Mutations in a minibinder against a Caballeronia LysR family transcriptional regulator

Target sequence: MELASALQDGALDLAIGYLGKMGENLHQQPLFRRSLVGIVKGGAARKKVRMTLEEFVERKHVVAGTLALTNQLLEKELRSHGAKLRVGIDVPYLLAVPSLVATSDFIAAVPDELADLFSRLADVDVFPLPIKLPDLTVQQFWHARHHNDAGHRWFRGLVAQTLGQN

Starting binder, 70 residues: SRRSRLELSDPDPPVTIAIDENGILLFRLDRDFDPESLSEDEIKVIIEMLEYAGFLLKFRLFGRDFFRSS

Computed backbone of the complex, before any changes:
């Protein structure tokens, strides 16, 4: 059973993720938006925390399998600028990324919420990406039958308070 | 529980969470979910669950790869 059907049939009361528009009778509320930043070896030749598009696409990247959708969004946007992402290494999970960047000439595009963590885990510097990406918003989704239910409304409010930006 | 108990009800978790193969967080609320009946400790546990779920969303962003080219 697909996710939209499970919400419509009442098998699920709430779903959270990036799903786009789900269909009729399903409500949605933005929780936070994802944006990407770059990380690069700290203190090396990168005294500036900015990188041009030319340098960004000439560098090889560390990519992580758990960020596959995010990486494909980045690749799509680069193609619209006549460019391509150069992959130097593909790792199975995200926590390998900062140490590889800190010890190499590779760079990585990572979610902005993780850049602070990665700066604490390894000697990396953070820079803004030299391109703009489409809005990538994580949302909560529920069926219209629950919209005015007091308990469900309370729970959705707690979700927004806990996970929402700002 | 206020329901008729046509079947044995699960007595315990007010909130159940799972993650699907696409990285989507899936929630069920207990049939008789009433936030006013929750203790402060139960609310704290729910908040901790949500914080952990948010952490998972940051690391397991998306299972469905609708931008992937073949």
């Amino acid at each position: 059973m697909e996710l939209a059907s499970a919400l419509q049939d009442g098998a699920l009361d709430l779903a959270i993720g990036y799903l786009g528009k789900m269909g009729e009778n399903l409500h949605q509320q933005p929780l936070f938006r994802r944006s990407l930043v770059g990380i690069v070896k700290g203190g090396a030749a990168r005294k500036k925390v900015r990188m041009t598009l030319e340098e960004f696409v000439e560098r090889k990247h560390v990519v992580a399998g758990t960020l596959a959708l995010t990486n494909q969004l980045l690749e799509k946007e680069l193609r619209s600028h006549g460019a391509k992402l150069r992959v130097g290494i593909d790792v199975p999970y995200l926590l390998a990324v900062p140490s590889l960047v800190a010890t190499s000439d590779f760079i990585a595009a990572v979610p902005d919420e993780l850049a602070d963590l990665f700066s604490r885990l390894a000697d990396v510097d953070v820079f803004p990406l030299p391109i703009k990406l489409p809005d990538l918003t994580v949302q909560q989704f529920w069926h219209a039958r629950h919209h005015n239910d007091a308990g469900h409304r309370w729970f959705r409010g707690l979700v927004a308070q806990t996970l929402g930006q700002n | 529980s206020r329901r008729s108990r046509l079947e044995l009800s699960d007595p315990d978790p007010p909130v159940t969470i799972a993650i699907d193969e696409n990285g989507i967080l899936l929630f069920r609320l207990d049939r008789d979910f009433d936030p006013e009946s929750l203790s402060e400790d139960e609310i704290k546990v729910i908040i901790e669950m949500l914080e952990y779920a948010g952490f998972l969303l940051k690391f397991r962003l998306f299972g469905r790869d609708f931008f992937r080219s073949s």

The binder's second strand pairs with the target strand running from Asp13 to Ile16. The following loop and helix cover a largely nonpolar target surface around Trp154, Phe155 and Leu158, and the helix continues toward the target's Phe32 and Arg34. All structures and binding effects here are model predictions, and experiments might show otherwise. Mutations are always in the binder, and each trial is compared with the incumbent, the best design so far.

Trial 1. E51D, R60K and L61E are made together. Binder Glu51 and Arg60 graze target Thr162 and Thr66, respectively, while Leu61 rests against target Arg34 and Leu67. With these mutations, predicted affinity falls. Asp51 still grazes Thr162, Lys60 has no stable partner, and Glu61 keeps only Leu67. Lost nonpolar contact at position 61 may contribute, though its effect is not isolated.

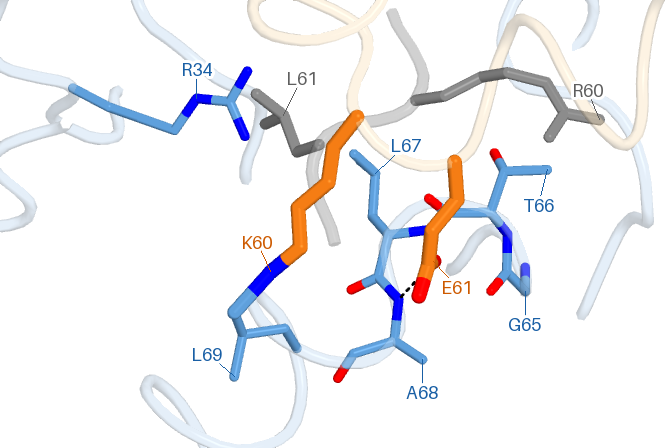
L61E and R60K near target Arg34, Thr66 and Leu67, with the old binder overlaid on the new pose (old side chains gray, new orange, target residues blue). Only one of the repeated predictions is pictured each time, with dashes for its possible hydrogen bonds; a bond that most other predictions lack is treated as absent in the text.

Trial 2. V15M alters a first-strand residue touching target Phe155, and R68N alters a loop residue with no stable contact. The pair leaves predicted affinity essentially as it is and is not kept. Met15 still meets Phe155 and Asn68 remains free, so the longer nonpolar side chain appears to add little.

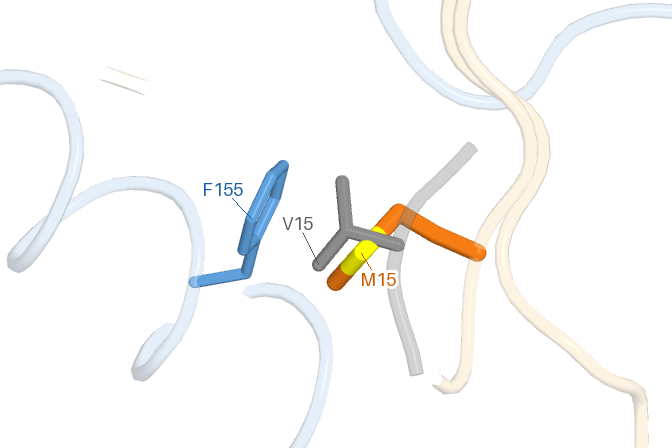
V15M beside target Phe155.

Trial 3. I46K replaces a helix residue in light contact with target Phe155 and Leu158. For predicted binding, the mutation is very harmful. Lys46 lies against target Trp154, and binder Lys58 loses its packing with target Glu113. The likely cost is a charge placed in a hydrophobic patch, even though the original contact is light.

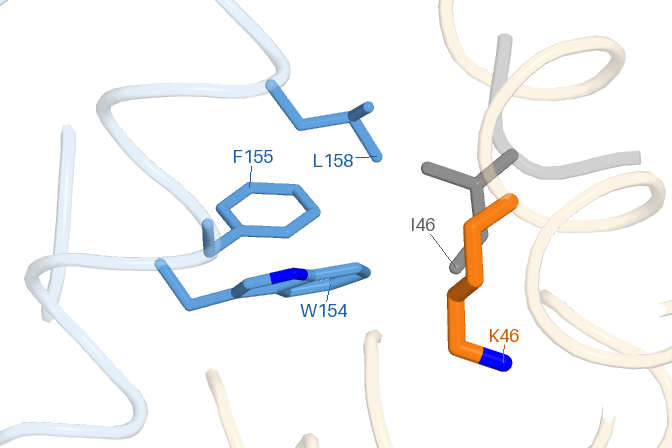
I46K among target Trp154, Phe155 and Leu158.

Trial 4. L26D, F33W and F66M are combined. Binder Leu26 touches target Leu12, Phe33 covers target Gly151, Trp154 and Phe155, and Phe66 has no stable partner. This form is predicted to bind far less tightly, and no reliable pose emerges. A charge beside Leu12 or an oversized ring at position 33 could be responsible.

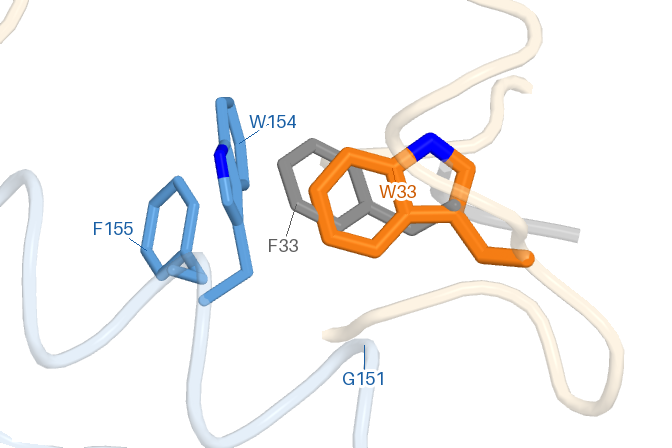
F33W with target Gly151, Trp154 and Phe155.

Trial 5. D65M changes a loop residue that has no lasting contact with the target. Predicted affinity holds, and the incumbent stays. Met65 only brushes target Pro92, probably burying too little surface to matter.

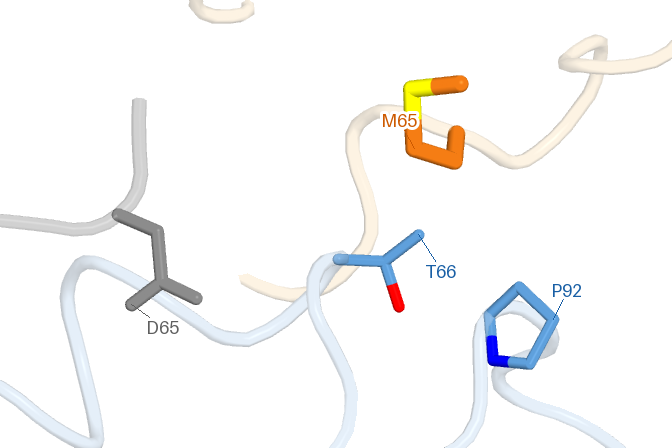
D65M near target Thr66 and Pro92, with the old binder overlaid on the new pose.

Trial 6. L57F is paired with R64H. Binder Leu57 touches target Phe32 and hydrogen-bonds through its backbone to Arg34, while Arg64 grazes target Leu69. The pair weakens predicted affinity. Phe57 reaches target Gly17, Phe32 and Val138 but lacks the hydrogen bond, His64 grazes Thr66, and binder Lys58 loses its packing with Glu113. The rigid ring may gain its contacts at the expense of the helix's seating.

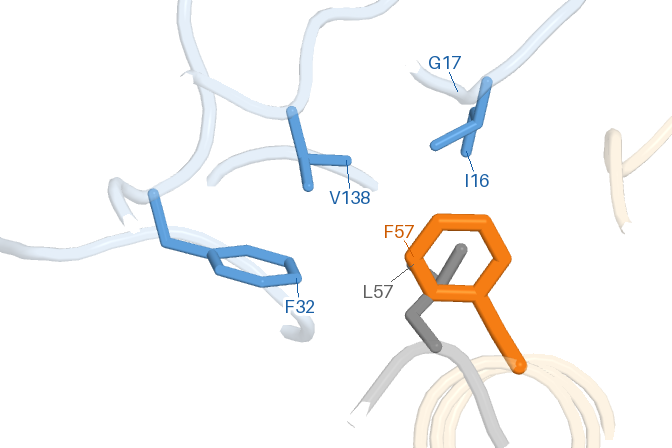
L57F among target Ile16, Gly17, Phe32 and Val138.

Trial 7. L26G, F33D and F66Y revisit the binder leucine on target Leu12, the phenylalanine over Gly151, Trp154 and Phe155, and the unpartnered loop phenylalanine. The set is very harmful to modelled binding, and the complex cannot be placed with confidence. Glycine forms strands poorly and aspartate ill suits an aromatic surface, so either could contribute.

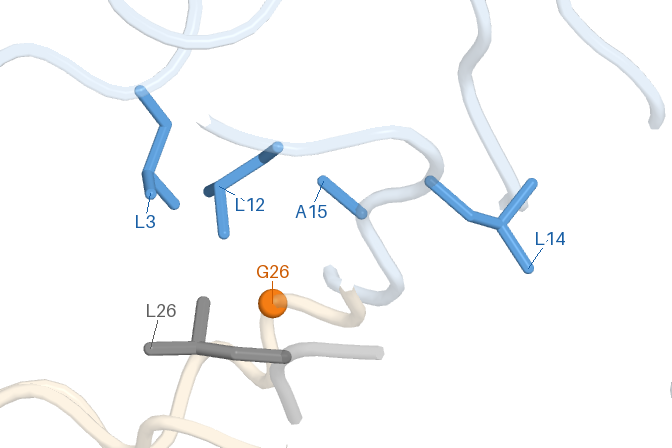
L26G near target Leu3, Leu12, Leu14 and Ala15.

Trial 8. F67I changes a residue in the binder's final loop that makes no consistent target contact. This form is expected to bind about as tightly and is not retained. Ile67 also finds no partner, consistent with a position outside the interface in this pose.

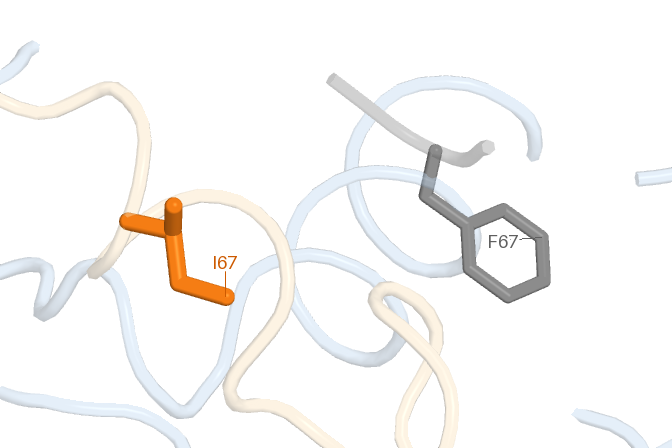
F67I, with the old binder overlaid on the new pose and no target residue close enough to draw.

Trial 9. F27I alters a strand residue whose backbone pairs with target Asp13 and Leu14 and whose ring touches Leu14, Ile16 and Phe155. Predicted affinity rises, and the variant becomes the incumbent. Ile27 keeps the pairing and the Leu14 and Phe155 contacts. Binder Leu29, Ile46 and Glu51 now settle against target Asp13, Phe155 and Thr162, respectively, although Leu57 leaves Phe32. A smaller, β-branched side chain suits a strand and probably lets its neighbors approach more closely.

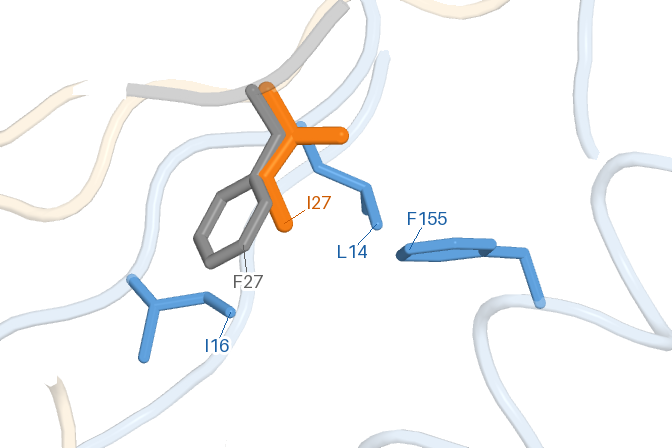
F27I with target Leu14, Ile16 and Phe155.

Trial 10. R28E, L38Q and I47S are introduced together. Binder Arg28 touches target Ala11 and Leu12 and hydrogen-bonds to the Ala11 backbone, Leu38 touches target Trp154, and Ile47 touches Leu158. The set weakens predicted affinity. Glu28 and Ser47 make only glancing contacts, and Gln38 makes no stable one. The combined loss of packing probably outweighs contacts gained elsewhere, and Glu28 also brings a like charge near target Asp13.

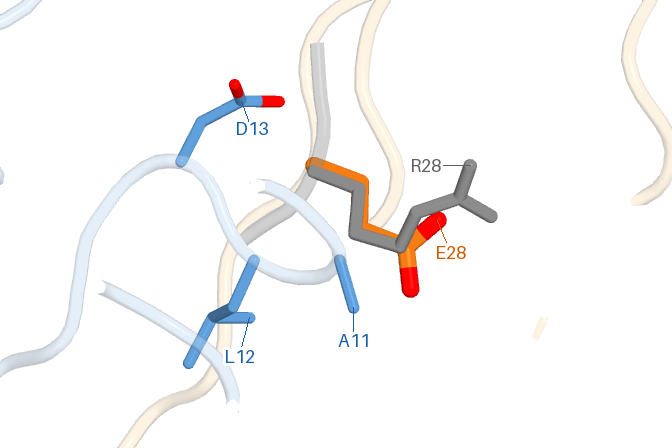
R28E beside target Ala11, Leu12 and Asp13.

Trial 11. I46V, L50G and F66W are combined. Binder Ile46 touches target Phe155, Leu50 spans target Leu158, Val159 and Thr162, and Phe66 is unpartnered. The effect on predicted binding is severely harmful, leaving no dependable pose. Glycine would remove a central side chain and destabilize the helix, making L50G a plausible but unproven cause.

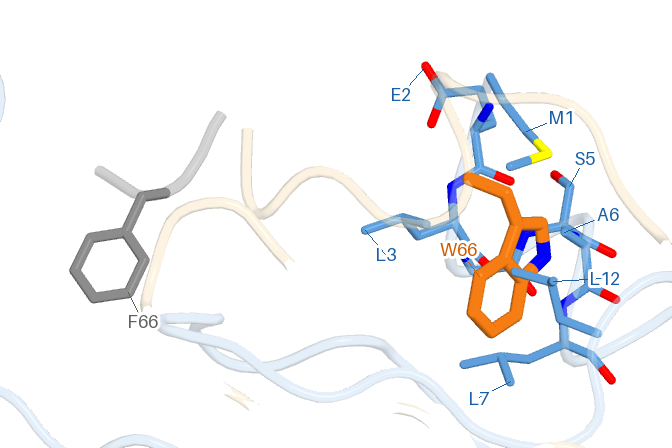
F66W near target residues Met1 to Leu7 and Leu12, with the variant overlaid on the earlier design's pose.

Trial 12. R64Y replaces a loop arginine that has no stable contact in the incumbent. This form is predicted to grip about as tightly and is not kept. Tyr64 merely skims target Leu69, apparently finding little to bind in this pose.

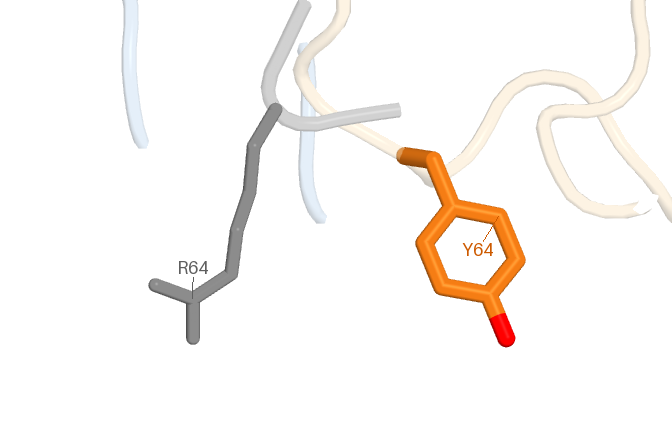
R64Y, with the old binder overlaid on the new pose and no target residue within drawing range.

Trial 13. L25I, L50A and F62I are made together. Binder Leu25 pairs with and rests against target Ile16, Leu50 spans Leu158, Val159 and Thr162, and Phe62 grazes target Ala68 and Leu69. Predicted affinity falls sharply. Ile25 preserves its interactions, Ile62 has no stable partner, and Ala50 retains only Thr162. Together with trial 11, this suggests that position 50 needs nonpolar bulk, although neither trial isolates it.

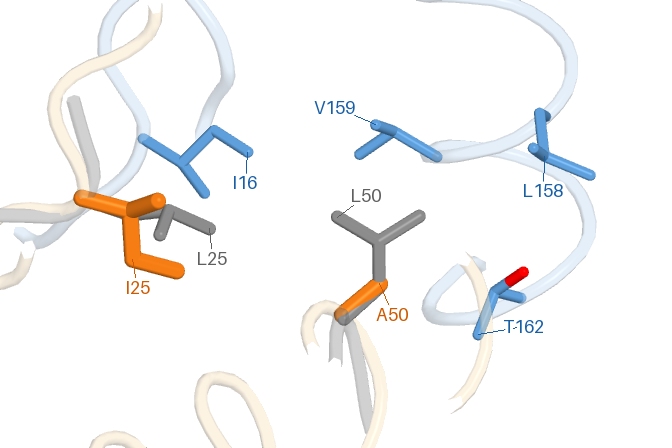
L25I and L50A with target Ile16, Leu158, Val159 and Thr162.

Trial 14. L26M, I47K and F59N are combined. Binder Leu26 touches target Leu12, Ile47 touches Leu158, and Phe59 touches Leu94 and Leu114. The set leaves predicted affinity about the same, and the incumbent stays. Met26 adds target Leu3, Lys47 keeps Leu158, and Asn59 loses both leucines. Gains and losses may cancel, and lysine's long aliphatic stem probably supplies packing that serine at position 47 could not.

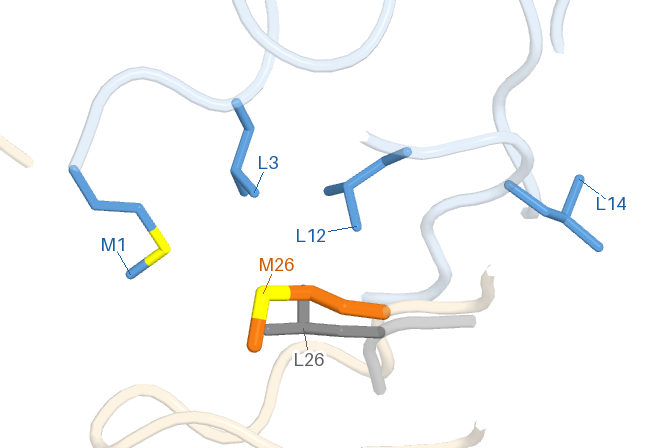
L26M near target Met1, Leu3, Leu12 and Leu14.

Trial 15. L25I is paired with L57M. Binder Leu25 lies along target Ile16, and the Leu57 backbone now hydrogen-bonds to target Tyr18 and Arg34. The pair is beneficial for predicted binding and is carried forward. Ile25 keeps its interactions, Met57 trades the hydrogen bonds for contact with target Val138, and binder Phe59 gains target Leu95 and Leu117. Flexible methionine may fit here more easily than phenylalanine, though isoleucine's preference for strands could also help.

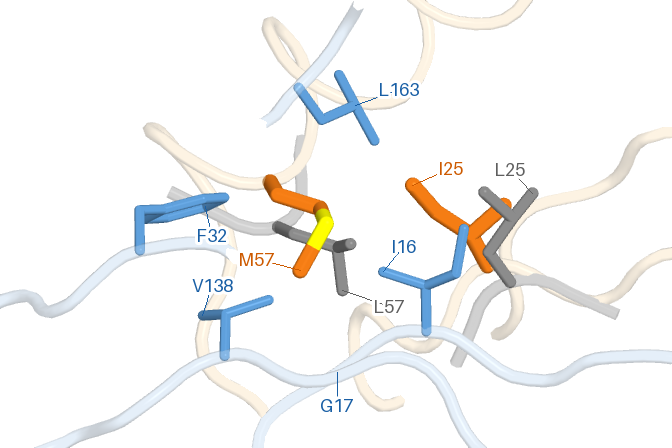
L57M and L25I with target Ile16, Gly17, Phe32, Val138 and Leu163.

Trial 16. F55D, K58H and R64Y are introduced together. Binder Phe55 and Arg64 lack stable contacts, while Lys58 lies against target Glu113 and Leu114. This form is predicted to grip more tightly and becomes the incumbent. The pose shifts: His58 meets target Phe32 and hydrogen-bonds to Arg34, while Tyr64 lies against target Pro111, Glu113 and Leu114 and hydrogen-bonds to Glu113. Asp55 remains free, and binder Phe59 gives up its leucine contacts. Because R64Y alone changed little in trial 12, the tyrosine's contacts probably depend on accompanying mutations and the new pose.

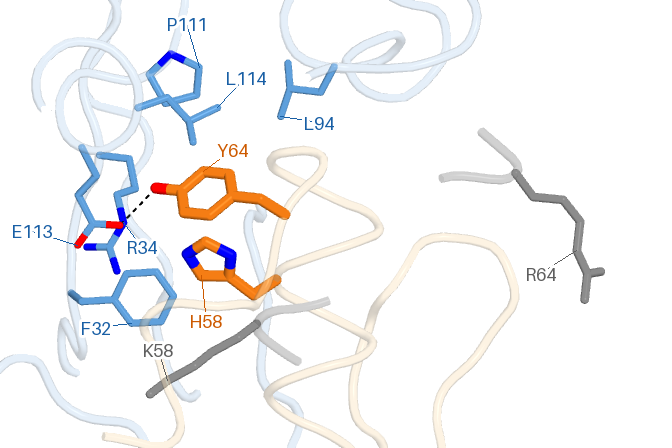
K58H and R64Y with target Phe32, Arg34, Pro111, Glu113 and Leu114, with the old binder overlaid on the new pose.

The best design overall is that of trial 16, carrying L25I, F27I, F55D, L57M, K58H and R64Y. Its interface is modelled with confidence, and its predicted binding is far better than that of the starting design.

Final binder: SRRSRLELSDPDPPVTIAIDENGIILIRLDRDFDPESLSEDEIKVIIEMLEYAGDLMHFRLFGYDFFRSS

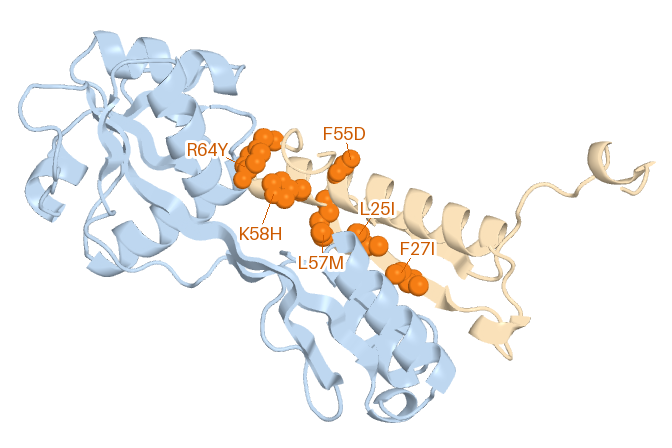
The final complex, with the target pale blue, the binder pale orange and side chains that differ from the start as orange spheres.

Against this target, the predictions favor a binder strand paired with target Asp13 to Ile16, with isoleucine at binder positions 25 and 27 and a nonpolar residue at 26 beside Leu12. Only F27I shows a benefit on its own. They also favor continuous hydrophobic cover over the target helix from Gly151 to Thr162, supplied by binder Val15, Leu29, Phe33, Pro35, Leu38, Ile43, Ile46, Ile47 and Leu50.

Farther along, the favored design sets flexible Met57 against target Ile16, Phe32 and Val138, flanked by nonpolar Leu61 and Phe62. Rings able to hydrogen-bond, His58 and Tyr64, engage target Arg34 and Glu113. In the final pose, binder Phe66 and Phe67 also reach target Leu117, while binder Arg68 sits near the like charge of Arg34, a possible liability.

The predictions argue most directly against lysine at position 46. With less certainty, since these mutations came in groups, they disfavor shrinking Leu50, replacing Phe33, putting aspartate or glycine at 26, and exchanging nonpolar contacts for short polar or acidic side chains.